Target, an AraC family transcriptional regulator from Bacteria, possibly one domain of it: MSDITSSSLDESFIQKTIKTVEEHIENPQFSVEELSSIIGMSRSNLYNKLMSITGSSPSEFIRIIRLKKSLKLLEKTQMTVAEVAYKVGFNTPKIFTHYFKEEYKMTPTEYRKQKEQSPQS
Starting binder, a nanobody of 122 residues: QVQLVESGGGLVQAGASLRLSCAASGSIGYLLRYTMGWYRQAPGKQRELVAAIIGFFGVINYADSVKGRFTISRDRAKNMVYLQMNSLKPEDTAVYYCNFDRTSRGREYNSWGQGTQVTVSS

Structure prediction before any mutation:
């Protein structure tokens, strides 16, 4: 049970971080500085802890949370790709599409088509 | 350096099931940073994606040809990735390869297993 306690602390930190980012997701100006302030950690300590647990920098982790949230919008709404990009806090649709494709190996449009063919996902 | 070993392949009849396993060993820290997947290559064809579990959140992607029949999963505690293959068809015959890849910061690391043969007879 001691392993679970250590894992529970890391899990609690990650859940708090995700929740904090999600609460500010529409704000494209939400930054690592603001995240570190809310979490109560220096930028350096936040970096080290996120890298240790997730293998991602804070800025990368914010971005992958935004990309993850975009999946539901693409599946559940008729929003354009541009509208989805802005809704999850990207500055431009081009930047959104670039990182979406890098992360998921397909475009947002392709992802939407895939889910229309398999609505049970 | 991550080393991957696949197992679970074999010869089965159409309609049967197989479960492939991929054991990761070596320097496997930050395993959740990787896209972990299964690819397959039939004779005379190019290697194609079958299924992937992507990154920290574990977003899953399947090739259209296997949706509803194949299930990818991972076990972080055991450093294992699995492919459950149900309702197998002769078209699924191929060598199946496990792959771990990290592409979000350029390719820092890309590792392949040696493959496991799956043969589905009609």
């Amino acid at each position: 049970m001691s392993d679970i306690t250590s894992s529970s602390l890391d899990e609690s930190f990650i859940q708090k971080t995700i929740k904090t980012v999600e609460e500010h997701i529409e704000n494209p100006q939400f930054s690592v500085e603001e995240l570190s302030s809310i979490i109560g950690m220096s930028r350096s300590n936040l970096y080290n802890k996120l890298m240790s647990i997730t293998g991602s920098s804070p800025s990368e982790f914010i971005r992958i949370i935004r990309l993850k949230k975009s999946l539901k919008l693409l599946e559940k709404t008729q929003m354009t790709v541009a509208e989805v990009a802005y809704k999850v806090g990207f500055n431009t649709p081009k930047i959104f599409t670039h990182y979406f494709k890098e992360e998921y190996k397909m475009t947002p449009t392709e992802y939407r088509k895939q889910k229309e063919q398999s609505p049970q996902s | 350096q991550v080393q991957l070993v696949e197992s679970g392949g074999g010869l089965v009849q159409a309609g049967a099931s197989l479960r492939l396993s991929c054991a990761a060993s070596g320097s496997i820290g930050y395993l959740l940073r990787y896209t972990m997947g299964w690819y397959r290559q039939a004779p005379g064809k190019q290697r194609e994606l079958v299924a992937a579990i992507i990154g920290f959140f574990g977003v899953i992607n399947y090739a259209d040809s296997v949706k509803g029949r194949f299930t990818i999963s991972r076990d972080r505690a055991k450093n294992m990735v699995y492919l459950q293959m149900n309702s197998l068809k002769p078209e699924d015959t191929a060598v199946y390869y496990c792959n771990f890849d990290r592409t979000s910061r350029g390719r820092e690391y890309n590792s392949w297993g040696q493959g496991t043969q799956v043969t589905v007879s009609s």

These are in silico predictions: the structures and the rankings alike come from computation, and nothing here has been measured. Residues are numbered sequentially along each chain as shown, so the nanobody numbers do not follow an antibody numbering scheme.

The modelled site on the target is largely helical. One part is greasy, built from Ile14, Ile18, Phe61, Ile64, Ile65 and Leu71, with the aliphatic stretch of Lys68 alongside. Next to it, Met51, Ser52 and Thr54 lead into a loop at Gly55, and the acidic Glu60 lies close by. A second part runs from Glu102, Glu103 and Tyr104 to Lys105, with Gln114 on a neighbouring helix. In the starting design, CDR2 of the nanobody covers the greasy part: its Phe56 rests against Ile14, Thr54 and Phe61, its Phe57 against Ile18, Ile64, Ile65 and Lys68, and its Val59 against Lys68, Leu71 and Tyr104. CDR2 Asn61 hydrogen-bonds to Gln114. CDR1 contributes Tyr30 and Arg33 near the Gly55 loop, and CDR3 contributes Arg105, which forms a salt bridge with Glu60. Each candidate below is made from the best design so far and compared with it.

The first candidate carries two mutations, R33D in CDR1 and I54T in CDR2. It comes out far behind in the prediction, and the starting design is kept. Arg33 of the binder lies against Thr54 and Gly55 of the target, whereas Asp33 holds no steady contact. Ile54 packs against target Glu103 and Tyr104, and Thr54 of the binder only grazes Glu103. The modelled pose also shifts. A short, charged aspartate probably offers little to a surface that position 33 covers by packing, but the two mutations came together and their shares cannot be separated.

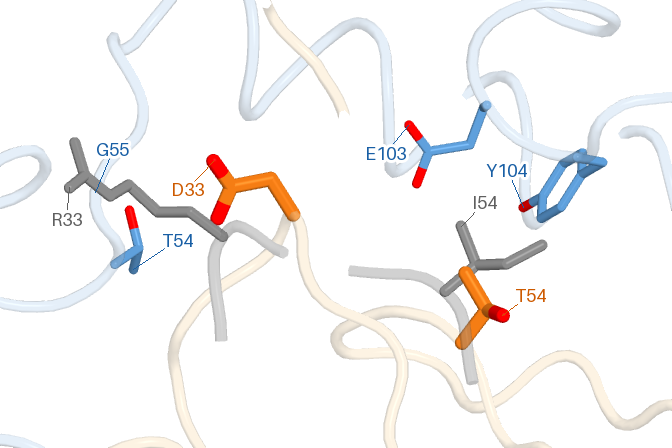
Close-up of R33D and I54T, with the old side chains in gray, the new ones in orange and target residues Thr54, Gly55, Glu103 and Tyr104 in blue. These views use one predicted model apiece and draw its polar contacts as dashes; the description keeps to bonds found in a majority of the models.

The next candidate combines Y30N in CDR1 with D101T in CDR3. The modelled interface improves, and both mutations are carried forward. Tyr30 of the binder packs against target Met51, Ser52 and Gly55. Asn30 instead hydrogen-bonds to the backbone of Ser52 and Ile53 while touching Thr54 and Gly55. Its polar amide plausibly suits this stretch of exposed backbone. Position 101 has no steady target contact before or after, although losing the negative charge of Asp101 may still matter. Elsewhere, binder Glu108 gains a salt bridge with target Lys105. The gain belongs to the pair.

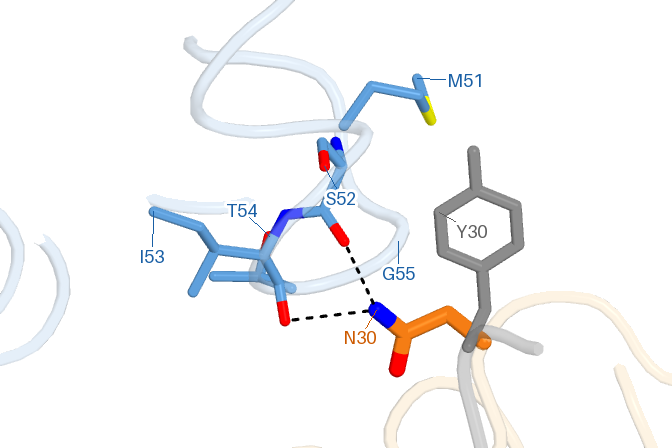
Close-up of Y30N beside target residues Met51, Ser52, Ile53, Thr54 and Gly55.

R33M, again in CDR1, is tested alone. This candidate ranks higher by the model, and Met33 joins the best design so far. Before the change, Arg33 packs only on target Gly55; afterwards, Met33 reaches Ser56, Glu60 and Ile64. A long, uncharged side chain is a natural partner for an isoleucine, which may explain the gain. The surroundings also rearrange: binder Arg102 now hydrogen-bonds to the backbone of Gly55 and forms a salt bridge with Glu60, while the salt bridges from Arg74 to Asp3 and from Glu108 to Lys105 disappear. The predicted gain survives those losses.

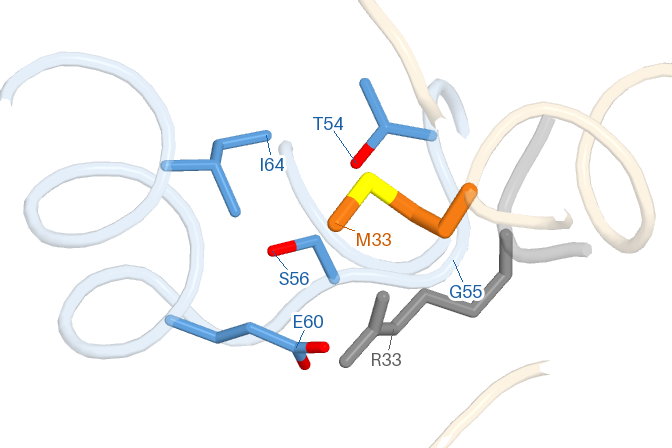
Close-up of R33M beside target residues Thr54, Gly55, Ser56, Glu60 and Ile64.

T103V changes a CDR3 residue that lies against target Glu102. The prediction barely moves, and threonine stays. Val103 keeps the same packing on Glu102. Valine is close to threonine in size and shape, so replacing the hydroxyl with a methyl group apparently costs little here.

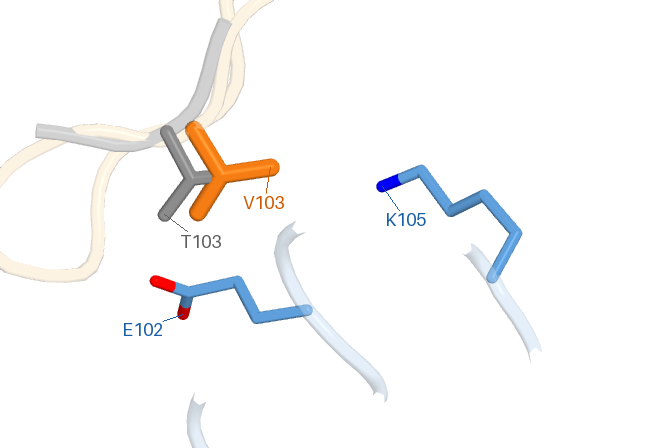
Close-up of T103V beside target residues Glu102 and Lys105.

L32F in CDR1 and T103A in CDR3 are tried together. The modelled interface deteriorates greatly, and neither is kept. Leu32 of the binder nestles against Ile4 and Thr54 of the target; Phe32 makes only glancing contact with Asp3, Ile53 and Thr54. Ala103 loses the packing on Glu102. Nearby, Met33 trades Ser56 and Ile64 for Gly55, and Phe56 gains Ile14 but gives up Ile64. The bulkier ring may not fit where leucine sits, though the pairing leaves the blame unassigned.

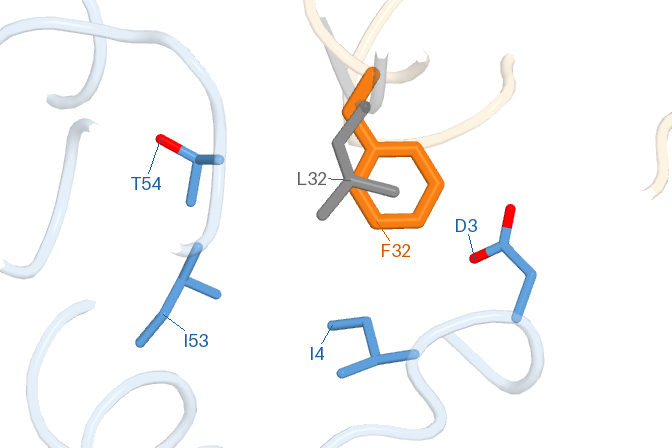
Close-up of L32F beside target residues Asp3, Ile4, Ile53 and Thr54.

T103I returns to the same CDR3 position with a larger greasy side chain. The outcome is again about level with the best design so far, which remains unchanged. Ile103 packs on target Glu102, just as Thr103 does. The added bulk seems to be accommodated without forming any new partnership, so there is no clear reason to expect a gain.

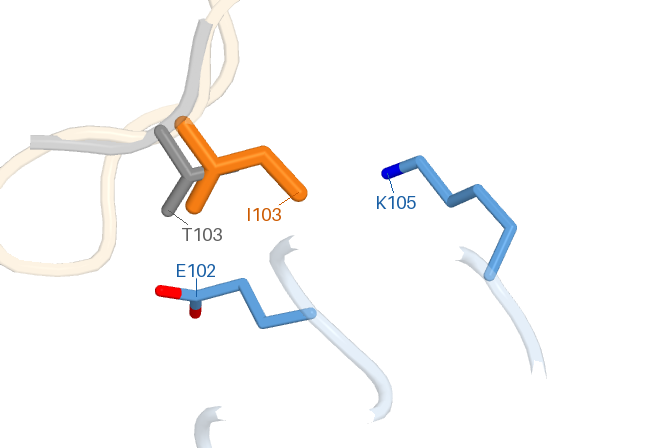
Close-up of T103I beside target residues Glu102 and Lys105.

I60E places an acid in CDR2, at a position with no steady contact with the target. This candidate is much less likely to bind, by the model, and isoleucine is retained. Glu60 of the binder makes no steady contact either, so direct contacts do not explain the fall. What changes is nearby: Met33 and Phe56 both lose target Ile64, while Met33 gains Gly55 and Lys67 gains Ser118. Swapping a greasy side chain for a charged one may disturb the loop that presents its neighbours, but that remains a guess.

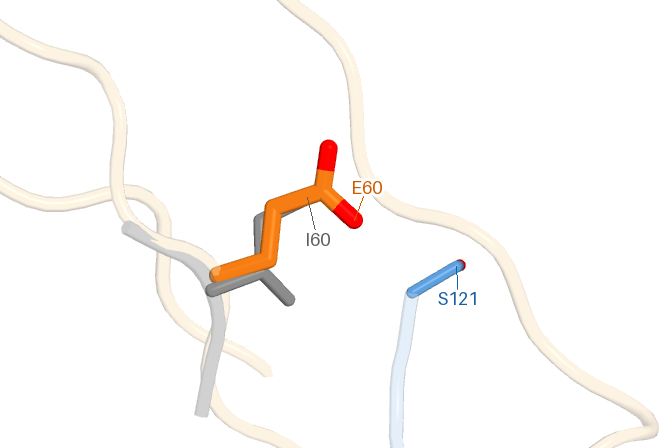
Close-up of I60E, with target residue Ser121 drawn.

T35I alters a CDR1 residue that, at this stage, only brushes target Glu103. The candidate ranks lower, a plain loss rather than a severe one, and Thr35 stays. Ile35 does gain packing against Lys105, yet the wider interface pays for it: Met33 and Phe56 lose Ile64, and Arg102 loses its hydrogen bond to the backbone of Gly55. A greasy side chain is perhaps a poor match for this charged neighbourhood.

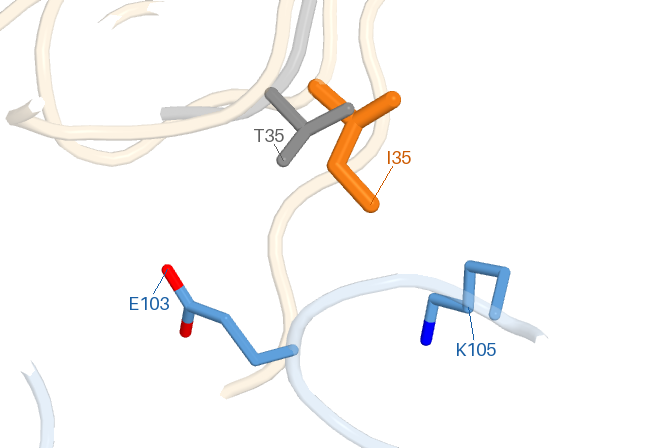
Close-up of T35I beside target residues Glu103 and Lys105.

I54S in CDR2 is joined by T101Y in CDR3. The pair comes out ahead in the prediction, and both mutations enter the best design so far. Ile54 of the binder touches only target Tyr104, while Ser54 touches Glu103 as well. Position 101, until now without a steady partner, gains one: Tyr101 packs on Glu102 and Lys105. Thr35 now hydrogen-bonds to the backbone of Glu103 and packs on Lys105, and Asn61 exchanges its hydrogen bond with Gln114 for one to the backbone of Tyr104. A broad aromatic ring beside the lysine and a small polar residue near the glutamate are both chemically reasonable, but the model does not say which matters more.

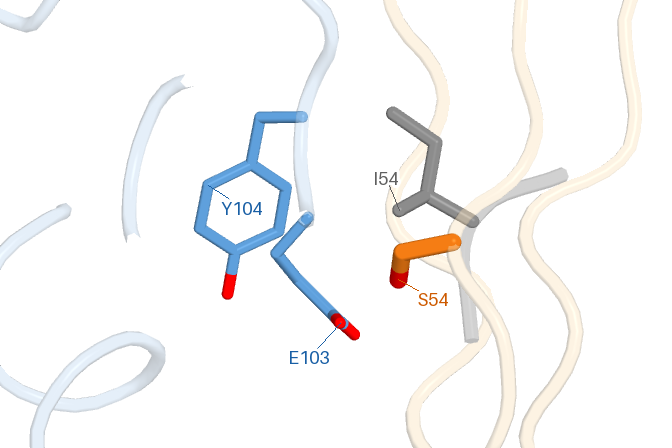
Close-up of I54S beside target residues Glu103 and Tyr104.

T35H in CDR1 and F56W in CDR2 make up the following candidate. It falls far behind in the prediction and is set aside. His35 still hydrogen-bonds to target Glu103 and packs on it, but the contact with Lys105 is gone. Phe56 fills a pocket lined by Ile4, Ile18, Thr54, Phe61 and Ile64; Trp56 touches Ile14, Ile53, Thr54 and Phe61, losing Ile4, Ile18 and Ile64. Tryptophan is aromatic too, so its extra size is a likely difficulty, although the histidine may contribute.

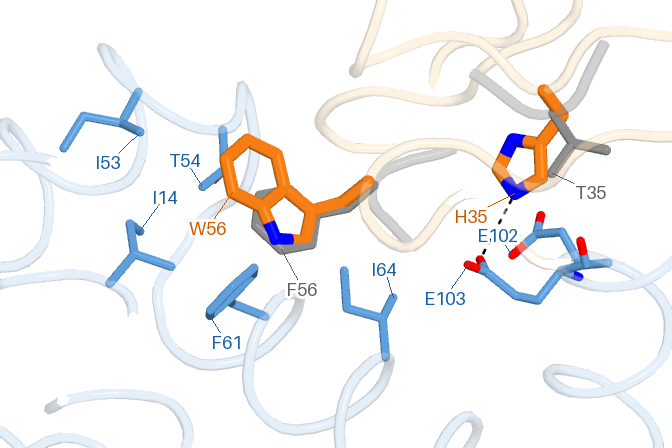
Close-up of T35H and F56W beside target residues Ile14, Ile53, Thr54, Phe61, Ile64, Glu102 and Glu103.

M33L in CDR1 comes with V59P in CDR2. The predicted loss is large, and both are dropped. Met33 had been packing on target Ser56 and Ile64, and Val59 on Lys68, Leu71 and Tyr104. The model settles on no reliable placement for this variant, so its new contacts cannot be read. Proline restricts the backbone and could upset CDR2, but the shorter leucine cannot be excluded as a cause.

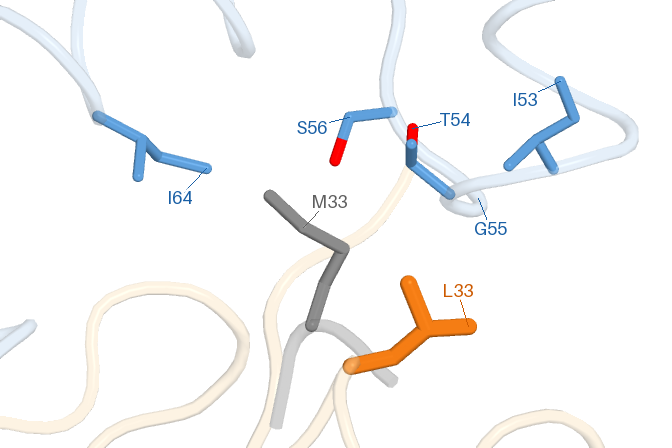
Close-up of M33L beside target residues Ile53, Thr54, Gly55, Ser56 and Ile64.

T103S trims the CDR3 threonine by a methyl group. The model sees essentially no difference, and threonine remains. Thr103 both hydrogen-bonds to and packs on target Glu102, whereas Ser103 merely skims Glu60 and Glu102. Tyr101 of the binder picks up a hydrogen bond to Glu102 at the same time, which may compensate.

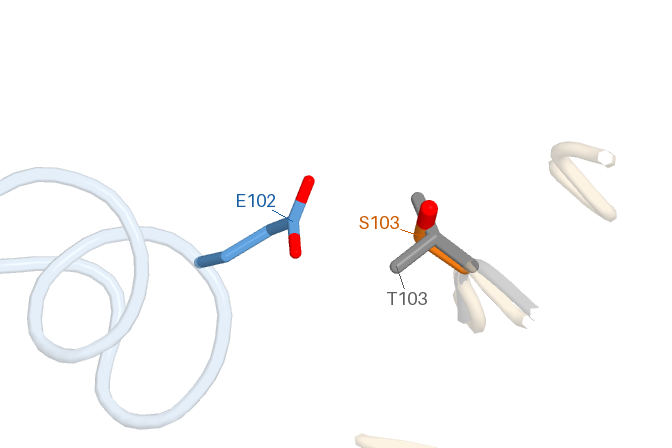
Close-up of T103S beside target residue Glu102.

T35E in CDR1 and T103N in CDR3 are introduced together. This candidate ranks far lower, and neither mutation is retained. In the best design so far, Thr35 bonds to the backbone of target Glu103 and lies against Lys105, while Thr103 engages Glu102. The variant has no pose that can be trusted, so the fate of these contacts is unknown. Placing a glutamate close to the target's own acids, Glu102 and Glu103, invites repulsion, a reasonable suspicion that the pairing leaves unproven.

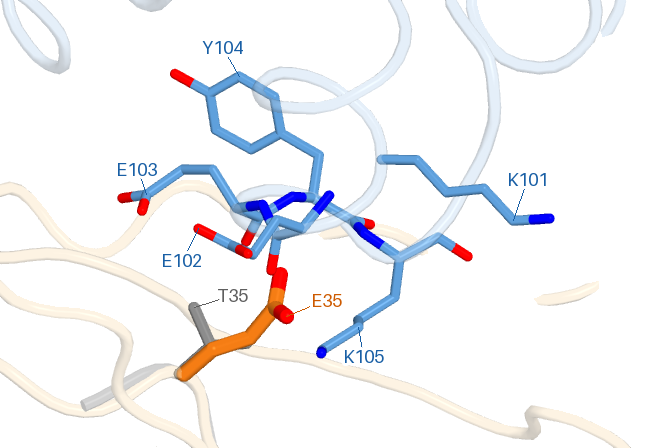
Close-up of T35E, with the variant laid onto the earlier design's pose, beside target residues Lys101, Glu102, Glu103, Tyr104 and Lys105.

F56I in CDR2 is paired with S104P in CDR3. The modelled interface worsens sharply, and the candidate is rejected. Ile56 keeps target Thr54 and Phe61 but loses the contacts Phe56 makes with Ile4, Ile18 and Ile64. Ser104 hydrogen-bonds to Glu60, while Pro104 hardly meets it. Arg102 also loses its bond to the backbone of Gly55. The smaller, non-aromatic side chain probably leaves the greasy pocket underfilled, with the proline as a possible second cause.

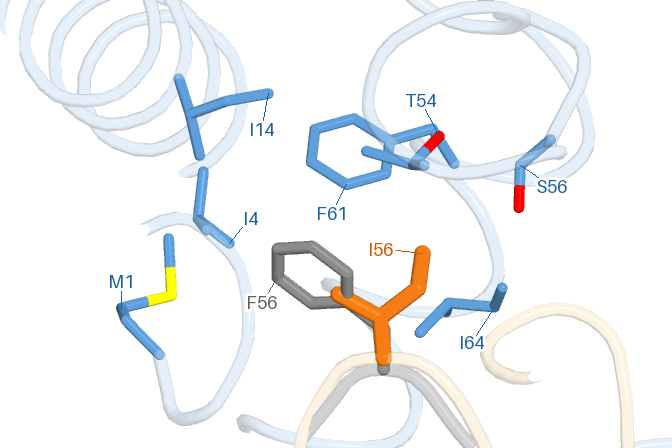
Close-up of F56I beside target residues Met1, Ile4, Ile14, Thr54, Ser56, Phe61 and Ile64.

T35H reappears, now with N61D in CDR2. The candidate is much less likely to bind, by the model, and both positions stay as they were. His35 keeps its packing on target Lys105 but loses the hydrogen bond to the backbone of Glu103. Asn61 bonds to the backbone of Tyr104 and packs on Met106 and Tyr111; Asp61 gives these up for a hydrogen bond to Gln114. The added charge may suit the spot less well than a neutral amide, but the histidine shares any blame.

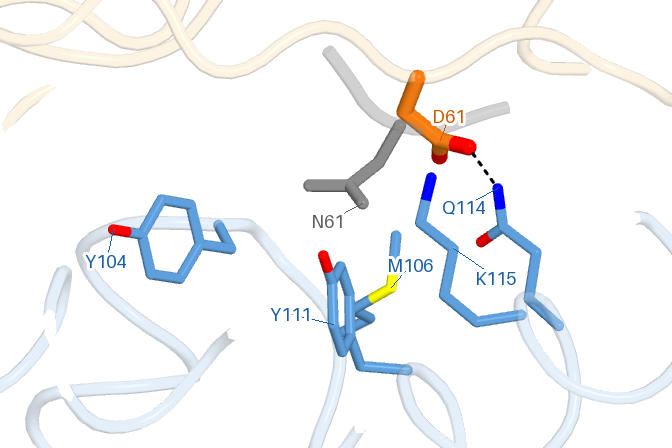
Close-up of N61D beside target residues Tyr104, Met106, Tyr111, Gln114 and Lys115.

L32H in CDR1 accompanies a second use of F56I in CDR2. Another large predicted loss follows, and the best design so far stands. His32 packs on target Asp3 and Ile4 and hydrogen-bonds to the backbone of Asp3, but it loses the contact Leu32 makes with Thr54. Ile56 retains Thr54, Phe61 and Ile64 and misses Ile4 and Ile18. Met33 also slips from Ser56 and Ile64 to Gly55. Less greasy surface at both positions is a plausible cause, and new polar contacts evidently do not make up for it.

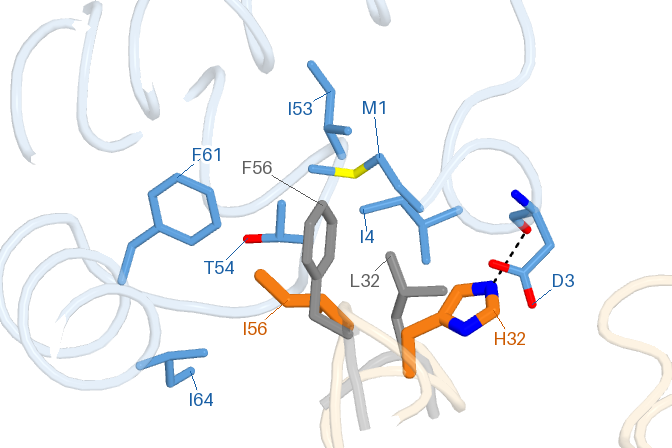
Close-up of L32H and F56I beside target residues Met1, Asp3, Ile4, Ile53, Thr54, Phe61 and Ile64.

The overall best is therefore the design that took on I54S and T101Y. Relative to the start, it carries Y30N, R33M, I54S and D101Y, and it ranks far higher in the prediction, with a confidently modelled interface.

Final binder: QVQLVESGGGLVQAGASLRLSCAASGSIGNLLMYTMGWYRQAPGKQRELVAAISGFFGVINYADSVKGRFTISRDRAKNMVYLQMNSLKPEDTAVYYCNFYRTSRGREYNSWGQGTQVTVSS

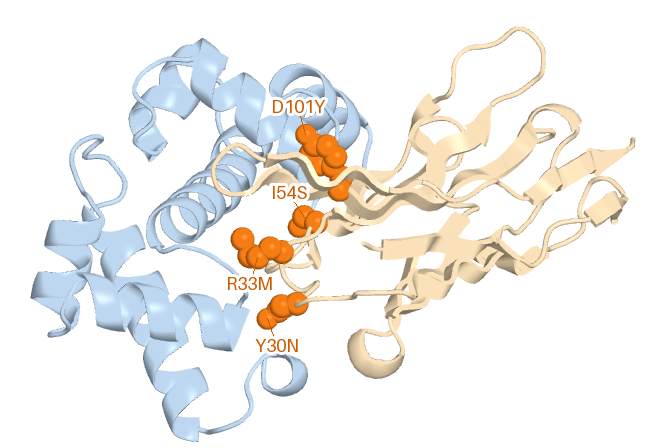
The whole final complex, with the target in pale blue, the binder in pale orange and the side chains that differ from the start shown as orange spheres.

What the predictions favor on this target is a greasy anchor with polar contacts around it. CDR2 forms the anchor. Phe56 sits among Ile4, Ile18, Thr54, Phe61 and Ile64, and every candidate that replaces it, with tryptophan or with isoleucine, falls far behind, though always alongside another mutation. Phe57 and Val59 extend the greasy contact; Phe57 was never varied, and Val59 only in company. From CDR1, position 33 favors a long, uncharged side chain: methionine improves on arginine by itself, while aspartate and leucine appear only in losing pairs. Leucine at position 32 is best left alone, with the same caution about phenylalanine and histidine.

Around Glu102, Glu103 and Lys105, the needs are more polar. Thr35 looks worth keeping, since isoleucine alone is worse and the pairs containing histidine or glutamate are far worse. Position 103 tolerates valine, isoleucine and serine, so it offers little leverage, while alanine and asparagine remain unresolved. Serine at 54 and tyrosine at 101 are favored as a pair, as asparagine at 30 is together with the removal of Asp101. Asn61 seems better neutral than acidic, though that too was tested only in a pair. Arg102 and Ser104 both engage Glu60, which suggests keeping polar or positively charged groups there.

The main things to avoid are altering the size or aromatic character of Phe56, adding acids near the target's glutamates, and placing proline in the contacting loops, with the proviso that both prolines were tried only in pairs. I60E adds a further warning: a position without direct contact can still carry a large predicted cost.